Biochemist: The target is a BLUF domain-containing protein from an unclassified Sphingomonas: MIRSIFYVSVSTLVLPVEESRVHDIVDWSRRWNADVGVTGALMFTEKHFAQVIEGPLPAIAELMGKIRRDPRHTRIDVILDRSIRHRQFAGWTMAYSGPEDFIEAQLAPLAPDRPAADRAAAAHALIAVMQDLSGLGTV

The starting binder is a nanobody: DVQLQESGGGLVQAGGSLRLSCAASGSLSDFANMGWWRQAPGKEREFVARIFESGSTLLADSVKGRFTISIDSAENTLALQMNRLKPEDTAVYYCFARDWYDYWGQGTQVTVSS

Folding the sequences together gives this model.
Amino acid sequence: MIRSIFYVSVSTLVLPVEESRVHDIVDWSRRWNADVGVTGALMFTEKHFAQVIEGPLPAIAELMGKIRRDPRHTRIDVILDRSIRHRQFAGWTMAYSGPEDFIEAQLAPLAPDRPAADRAAAAHALIAVMQDLSGLGTV
Amino acid sequence: DVQLQESGGGLVQAGGSLRLSCAASGSLSDFANMGWWRQAPGKEREFVARIFESGSTLLADSVKGRFTISIDSAENTLALQMNRLKPEDTAVYYCFARDWYDYWGQGTQVTVSS
Repeated sequence: MIRSIFYVSVSTLVLPVEESRVHDIVDWSRRWNADVGVTGALMFTEKHFAQVIEGPLPAIAELMGKIRRDPRHTRIDVILDRSIRHRQFAGWTMAYSGPEDFIEAQLAPLAPDRPAADRAAAAHALIAVMQDLSGLGTV
Repeated sequence: DVQLQESGGGLVQAGGSLRLSCAASGSLSDFANMGWWRQAPGKEREFVARIFESGSTLLADSVKGRFTISIDSAENTLALQMNRLKPEDTAVYYCFARDWYDYWGQGTQVTVSS
């Protein structure tokens, strides 16, 4: 009984001016998710966030409430929301902090003006990329 | 498909004021955030000001207390009020808007003479 949610959102942060606020997201998420049994991965650029979270339904529900209220992003769009048998991630981490162009290329198929089936397929593909890049993917 | 057009630039003496406006081809309420950036000759484009959907604002330290960003809903325009202008404020000023994509205006020249 593992709930898995994949969402994208539009960043409201101005980098590099607000770079410390990104560090705050990562630090808090690492601690809180470990405490409540949430695993997954986050990608971000100056423009967008993408995250997969997985864990117990009560923890995921509470975390999604916090995510929806967070002023550091807006236009939150849940692309996948499902129950899974086995975790896809061993912990929670920021999956990638490399070139922004590479990340944006991975996010392009998730744009809200794309067909829903294409966005869902792209979300599944991106989760696999996050597993590879984070080093936390489960076998 | 989205077009942004700046106006209100020009030549002004130090200590003077200018008001820049940015008109959009669509409703400003369609954007997650909007703002102003500037680029002086030989320098990188730098952040000036932004306004969030909530109405809250963020300004660069170099312009705090002198510049004010606002939205005129009736006119569907983004504005930048620039007071106590300095020669260092000389730049091309760009309107910026973001939904999933980023949009930039063509820019308007602001020149502050000493």

Numbering each chain sequentially, where do they meet?

Structural biologist: Mainly at the target's V8 to E18 stretch, E46 to H48, T74 and R75, and L107 to D113. Structures and outcomes here are all computed by a prediction model, with nothing measured in a lab.

Biochemist: How would S29Q+W100L fare against the starting design?

Structural biologist: S29 in CDR1 grazes the target's R75. W100 in CDR3 nestles among V8, H48, L107, L110, A111 and P112, hydrogen-bonding to H48 through its backbone. The variant is predicted to be far worse, with no reliable pose. Leucine probably underfills that largely hydrophobic pocket, though S29Q may contribute.

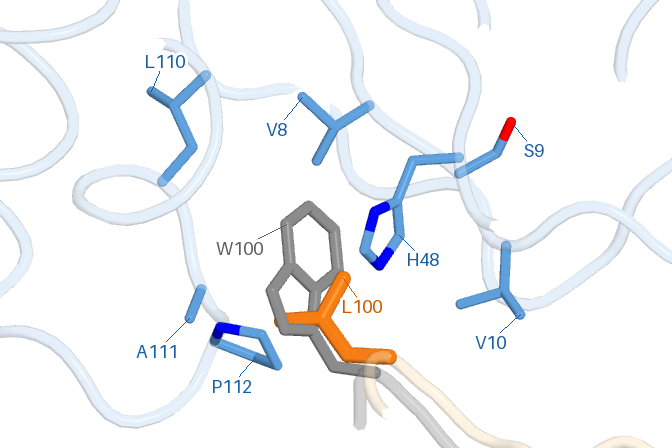
W100L laid onto the starting pose near target V8, H48 and P112, with the old side chain gray, the new one orange and target residues blue. Each close-up shows one of several predicted models, with close polar atoms joined by dashes; the discussion ignores those that don't recur across predictions.

Biochemist: Would R98K+Y101G+D102F make a stronger or weaker candidate?

Structural biologist: All are in CDR3. R98 lies against the target's V10 and K47 and hydrogen-bonds to the E46 backbone, Y101 hydrogen-bonds to D113, and D102 rests on K47. Much weaker, the model suggests, and it cannot place the binder confidently. Lysine keeps the charge but lacks arginine's flat, hydrogen-bonding head, one possible cause among several.

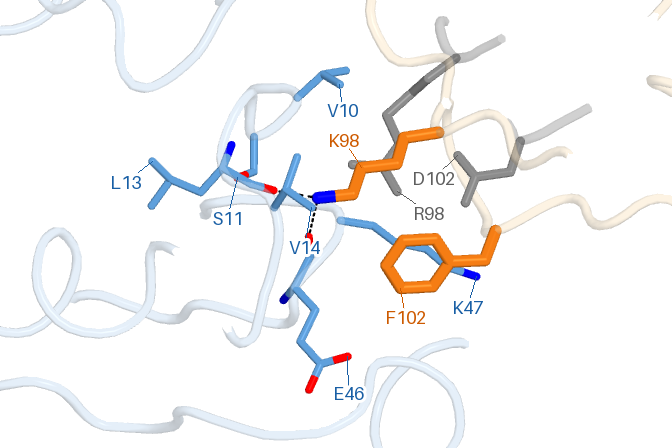
R98K and D102F near target V10, E46 and K47.

Biochemist: Does L58E+R98Y+Y101L damage the interface?

Structural biologist: Besides R98 and Y101, this replaces L58 in CDR2, which leans on the target's V14 and E18. Yes, predicted binding suffers badly, with no trustworthy pose. Glutamate could repel E18, on top of any cost in CDR3.

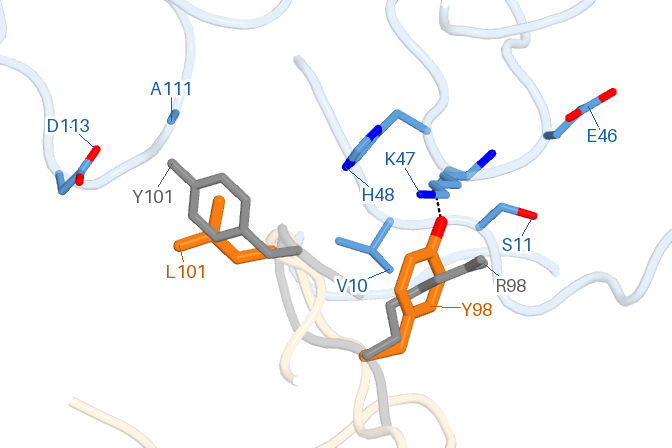
R98Y and Y101L near target E46, K47 and D113.

Biochemist: Does D99W+D102Y push affinity up or down?

Structural biologist: D99 in CDR3 only brushes the target's V10, while D102 sits on K47. Sharply down, by prediction, and no convincing complex emerges. Large rings might crowd the loop, and its negative charge near K47 is gone.

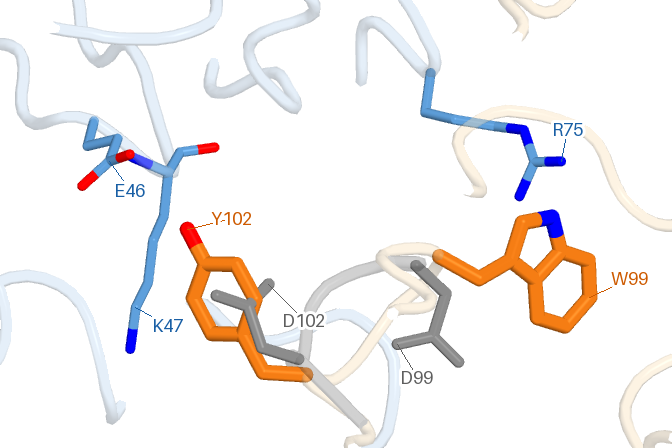
D102Y and D99W laid onto the starting pose near target E46, K47 and R75.

Biochemist: Tell me if F31I+R98N+Y101F compromises binding.

Structural biologist: F31 in CDR1 skims the target's R75; R98 and Y101 bond to E46 and D113. Predicted binding is severely compromised, again without a dependable pose. Asparagine lacks arginine's reach and phenylalanine lacks tyrosine's hydroxyl, so both bonds may be lost.

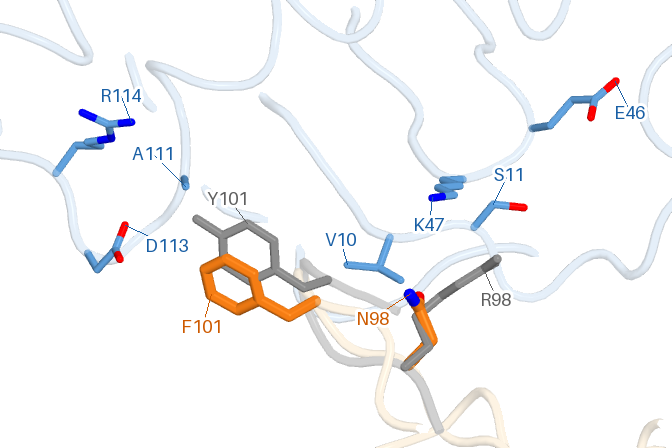
R98N and Y101F near target V10, E46 and D113.

Biochemist: How would R50Y+E53F compare?

Structural biologist: In CDR2, R50 hydrogen-bonds to the backbone of the target's T12 and L13 and contacts T12 and V14. E53 hydrogen-bonds to T74 and forms a salt bridge with R75. Likely far worse, with the pose uncertain. The rings probably cannot reproduce those polar links, though I can't say which loss matters.

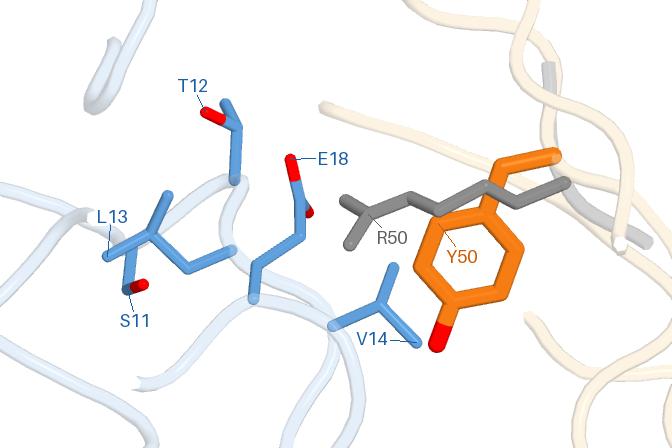
R50Y near target T12, L13 and V14.

Biochemist: Is F31W alone stronger or weaker?

Structural biologist: F31 has just that glancing contact with R75. Neither; the prediction is about level. Tryptophan also only grazes R75, so its extra bulk apparently goes unused. The starting sequence remains the best design so far.

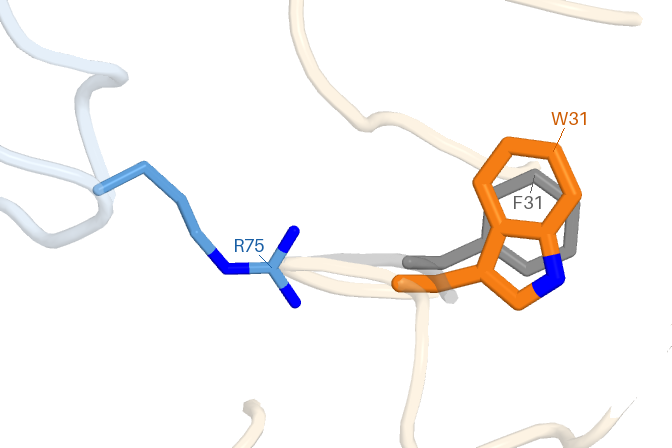
F31W beside target R75.

Biochemist: Does S29T+Y101R harm the interface?

Structural biologist: S29 is at the fringe of the target's R75, and Y101 bonds to D113. Yes, binding likely suffers. T29 remains marginal, while R101 forms a salt bridge with D113. An exposed charge pair may be worth less than the tyrosine, though the swaps aren't separated.

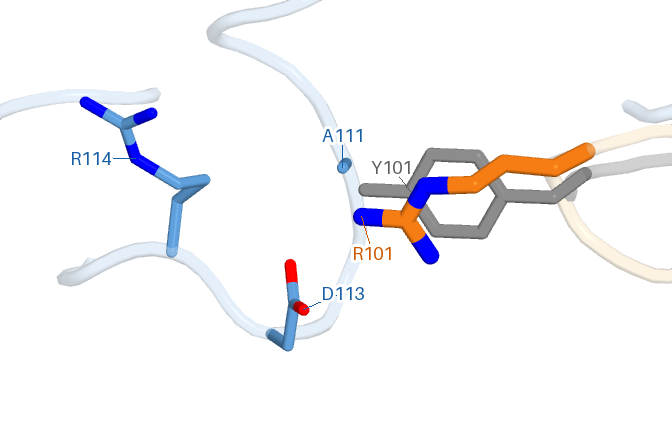
Y101R near target A111, D113 and R114.

Biochemist: Which way does S29L+N33Q+E53Y move affinity?

Structural biologist: In CDR1, S29 brushes the target's R75, and N33 brushes S11 and T12. E53 holds T74 and R75. Predicted affinity goes up greatly, making this the best design so far. Q33 hydrogen-bonds to the S11 backbone, L29 and Y53 make no lasting contact, and R50 loses its bond to L13. Glutamine's extra reach is a plausible reason, but no swap is isolated. The E53 salt bridge appears dispensable here.

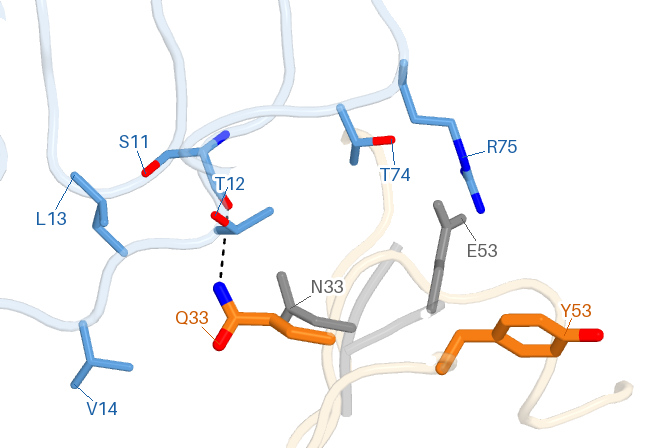
N33Q and E53Y near target S11, T12, T74 and R75.

Biochemist: On that background, does M34V+Y101D compromise binding?

Structural biologist: M34 in CDR1 makes no consistent target contact, and Y101 still bonds to D113. Yes, in the model it does. Neither new residue engages the target, and the binder's R50 leaves V14 and nears the like-charged R21. Aspartate may be repelled by D113, or V34 may alter the loop's support.

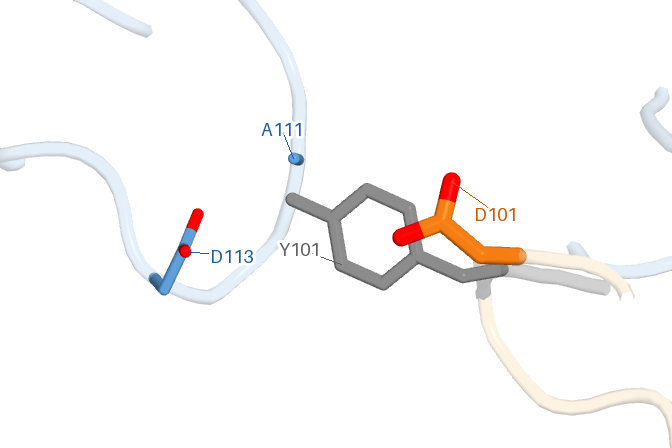
Y101D near target A111 and D113.

Biochemist: How would D102R fare against the best design so far?

Structural biologist: D102 now forms a salt bridge with the target's K47, although the acidic E46 is close. Likely far worse. R102 pairs with E46 and touches K47, but R98 comes off K47 and R50 off V14. Q33 shifts its backbone bond from S11 to T12, and R98 picks up S11. Another positive charge beside K47 and the binder's R98 probably unsettles the arrangement, despite the new salt bridge.

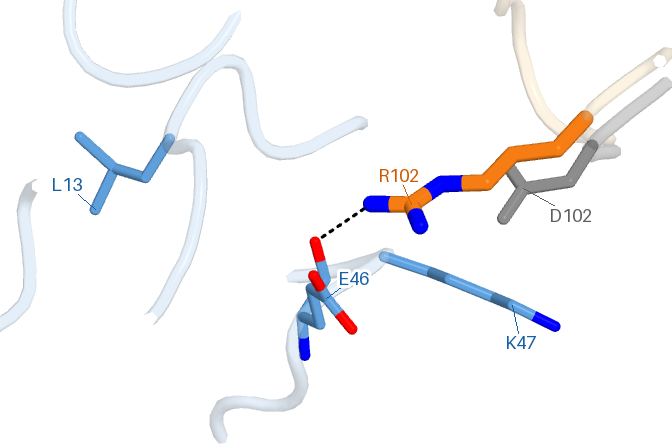
D102R near target E46 and K47.

Biochemist: Is F52L a stronger or weaker candidate?

Structural biologist: F52 in CDR2 rests against the target's T12. Stronger, the model suggests, so the swap is kept. Leucine touches the same residue, so contacts don't explain the gain; a smaller side chain may simply fit more easily.

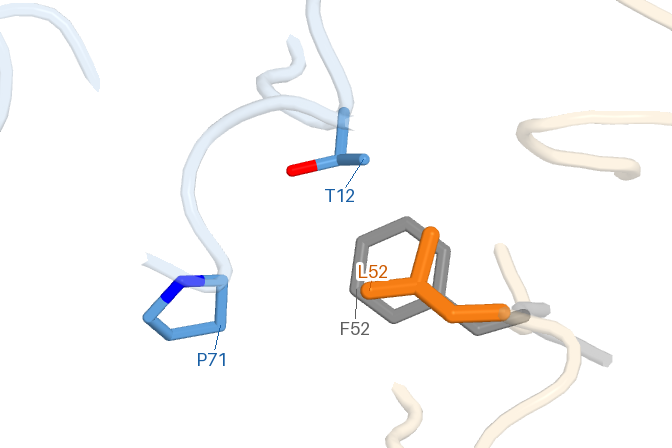
F52L near target T12 and P71.

Biochemist: Does adding L52S+T57I damage the interface?

Structural biologist: L52 contacts the target's T12, while T57, also in CDR2, has no persistent partner there. No, it likely benefits binding, and both carry forward. S52 still touches T12 and I57 stays uninvolved. Q33 gains backbone bonds to T12 and L13, and Y53 settles on T12. Serine may make room for these neighbors, though I57 could help indirectly.

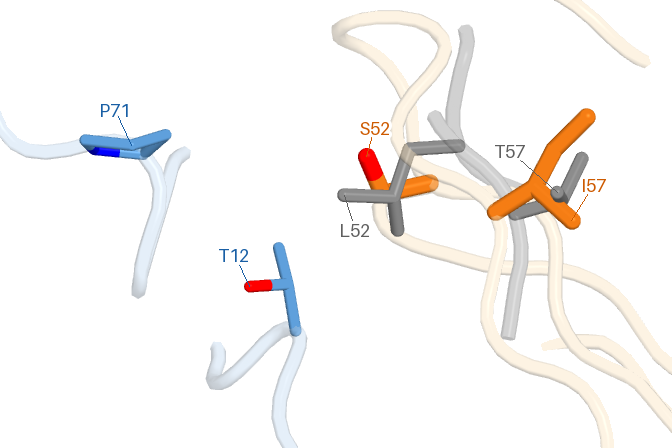
L52S and T57I, with target T12 and P71.

Biochemist: Does Y53D+S54I+Y101W raise or lower affinity?

Structural biologist: Y53 now lies on the target's T12 and T74. Its neighbor S54 grazes P71, and Y101 only skims A111 and D113. The model has it lower. D53 hydrogen-bonds to T74 and pairs with R75, I54 meets P71, and W101 meets A108. But Q33 loses its bonds to T12 and L13, and L58 loses V17. The new contacts seem to cost a more valuable grip on the T12 loop.

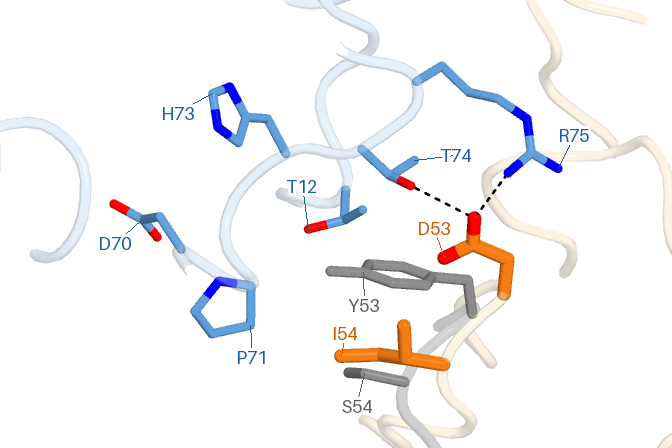
Y53D and S54I near target T12, P71, T74 and R75.

Biochemist: Tell me if F31D+A32T+S52Q compromises binding.

Structural biologist: F31 brushes the target's R75, A32 in CDR1 now sits on V10, and S52 touches T12. Yes, predicted binding drops steeply. D31 forms a salt bridge with R75, which D99 also contacts, and Q52 stays on T12. However, T32 loses V10, Q33 loses L13, and Y53 leaves T12 and T74. Bulkier residues at 32 and 52 may pry this region apart, or D31 may draw CDR1 away.

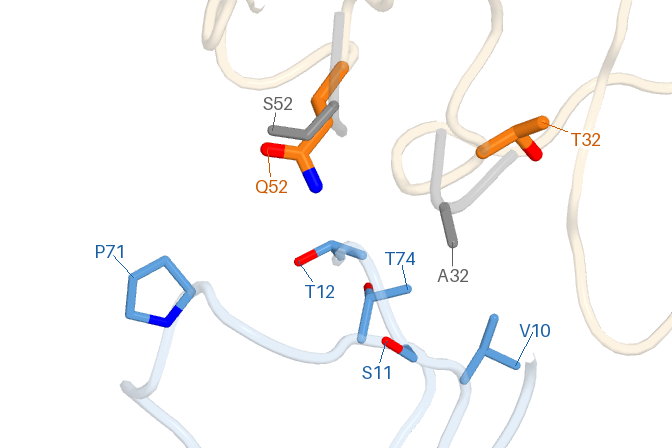
A32T and S52Q near target V10, T12 and T74.

Biochemist: Which design comes out best overall?

Structural biologist: The one carrying S29L+N33Q+F52S+E53Y+T57I, predicted to be far better than the start, with a confidently modelled interface: DVQLQESGGGLVQAGGSLRLSCAASGSLLDFAQMGWWRQAPGKEREFVARISYSGSILLADSVKGRFTISIDSAENTLALQMNRLKPEDTAVYYCFARDWYDYWGQGTQVTVSS

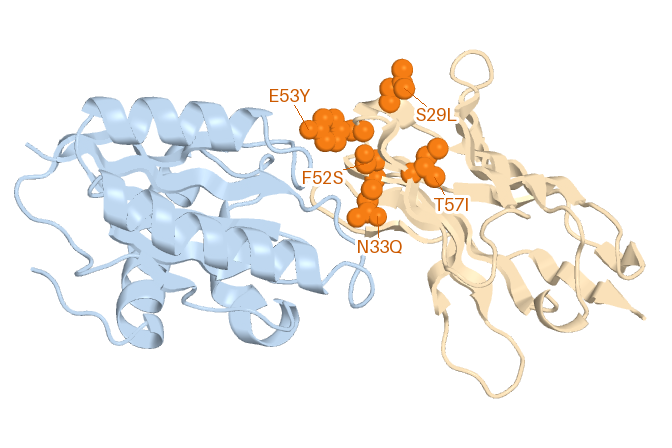
The final complex, target pale blue and binder pale orange, with side chains that differ from the start as orange spheres.

Biochemist: What does this target want from a binder?

Structural biologist: The predictions favor a close grip on its S11 to V14 loop. That means Q33 and R50 bonding to the backbone, R50 also pairing with E18, a small residue at 52 with Y53 beside T12, and hydrophobic W37, F47 and L58 around V14. They also favor compact A32 on V10, the large W100 ring in the pocket by V8 and H48, R98 reaching the E46 backbone, and an acid at 102 facing K47.

They disfavor arginine at 102. Every variant replacing R50, R98, W100 or Y101 also fares worse, though always alongside other swaps. Avoid chasing salt bridges to R75, D113 or E46: none of the variants gaining one improves predicted binding.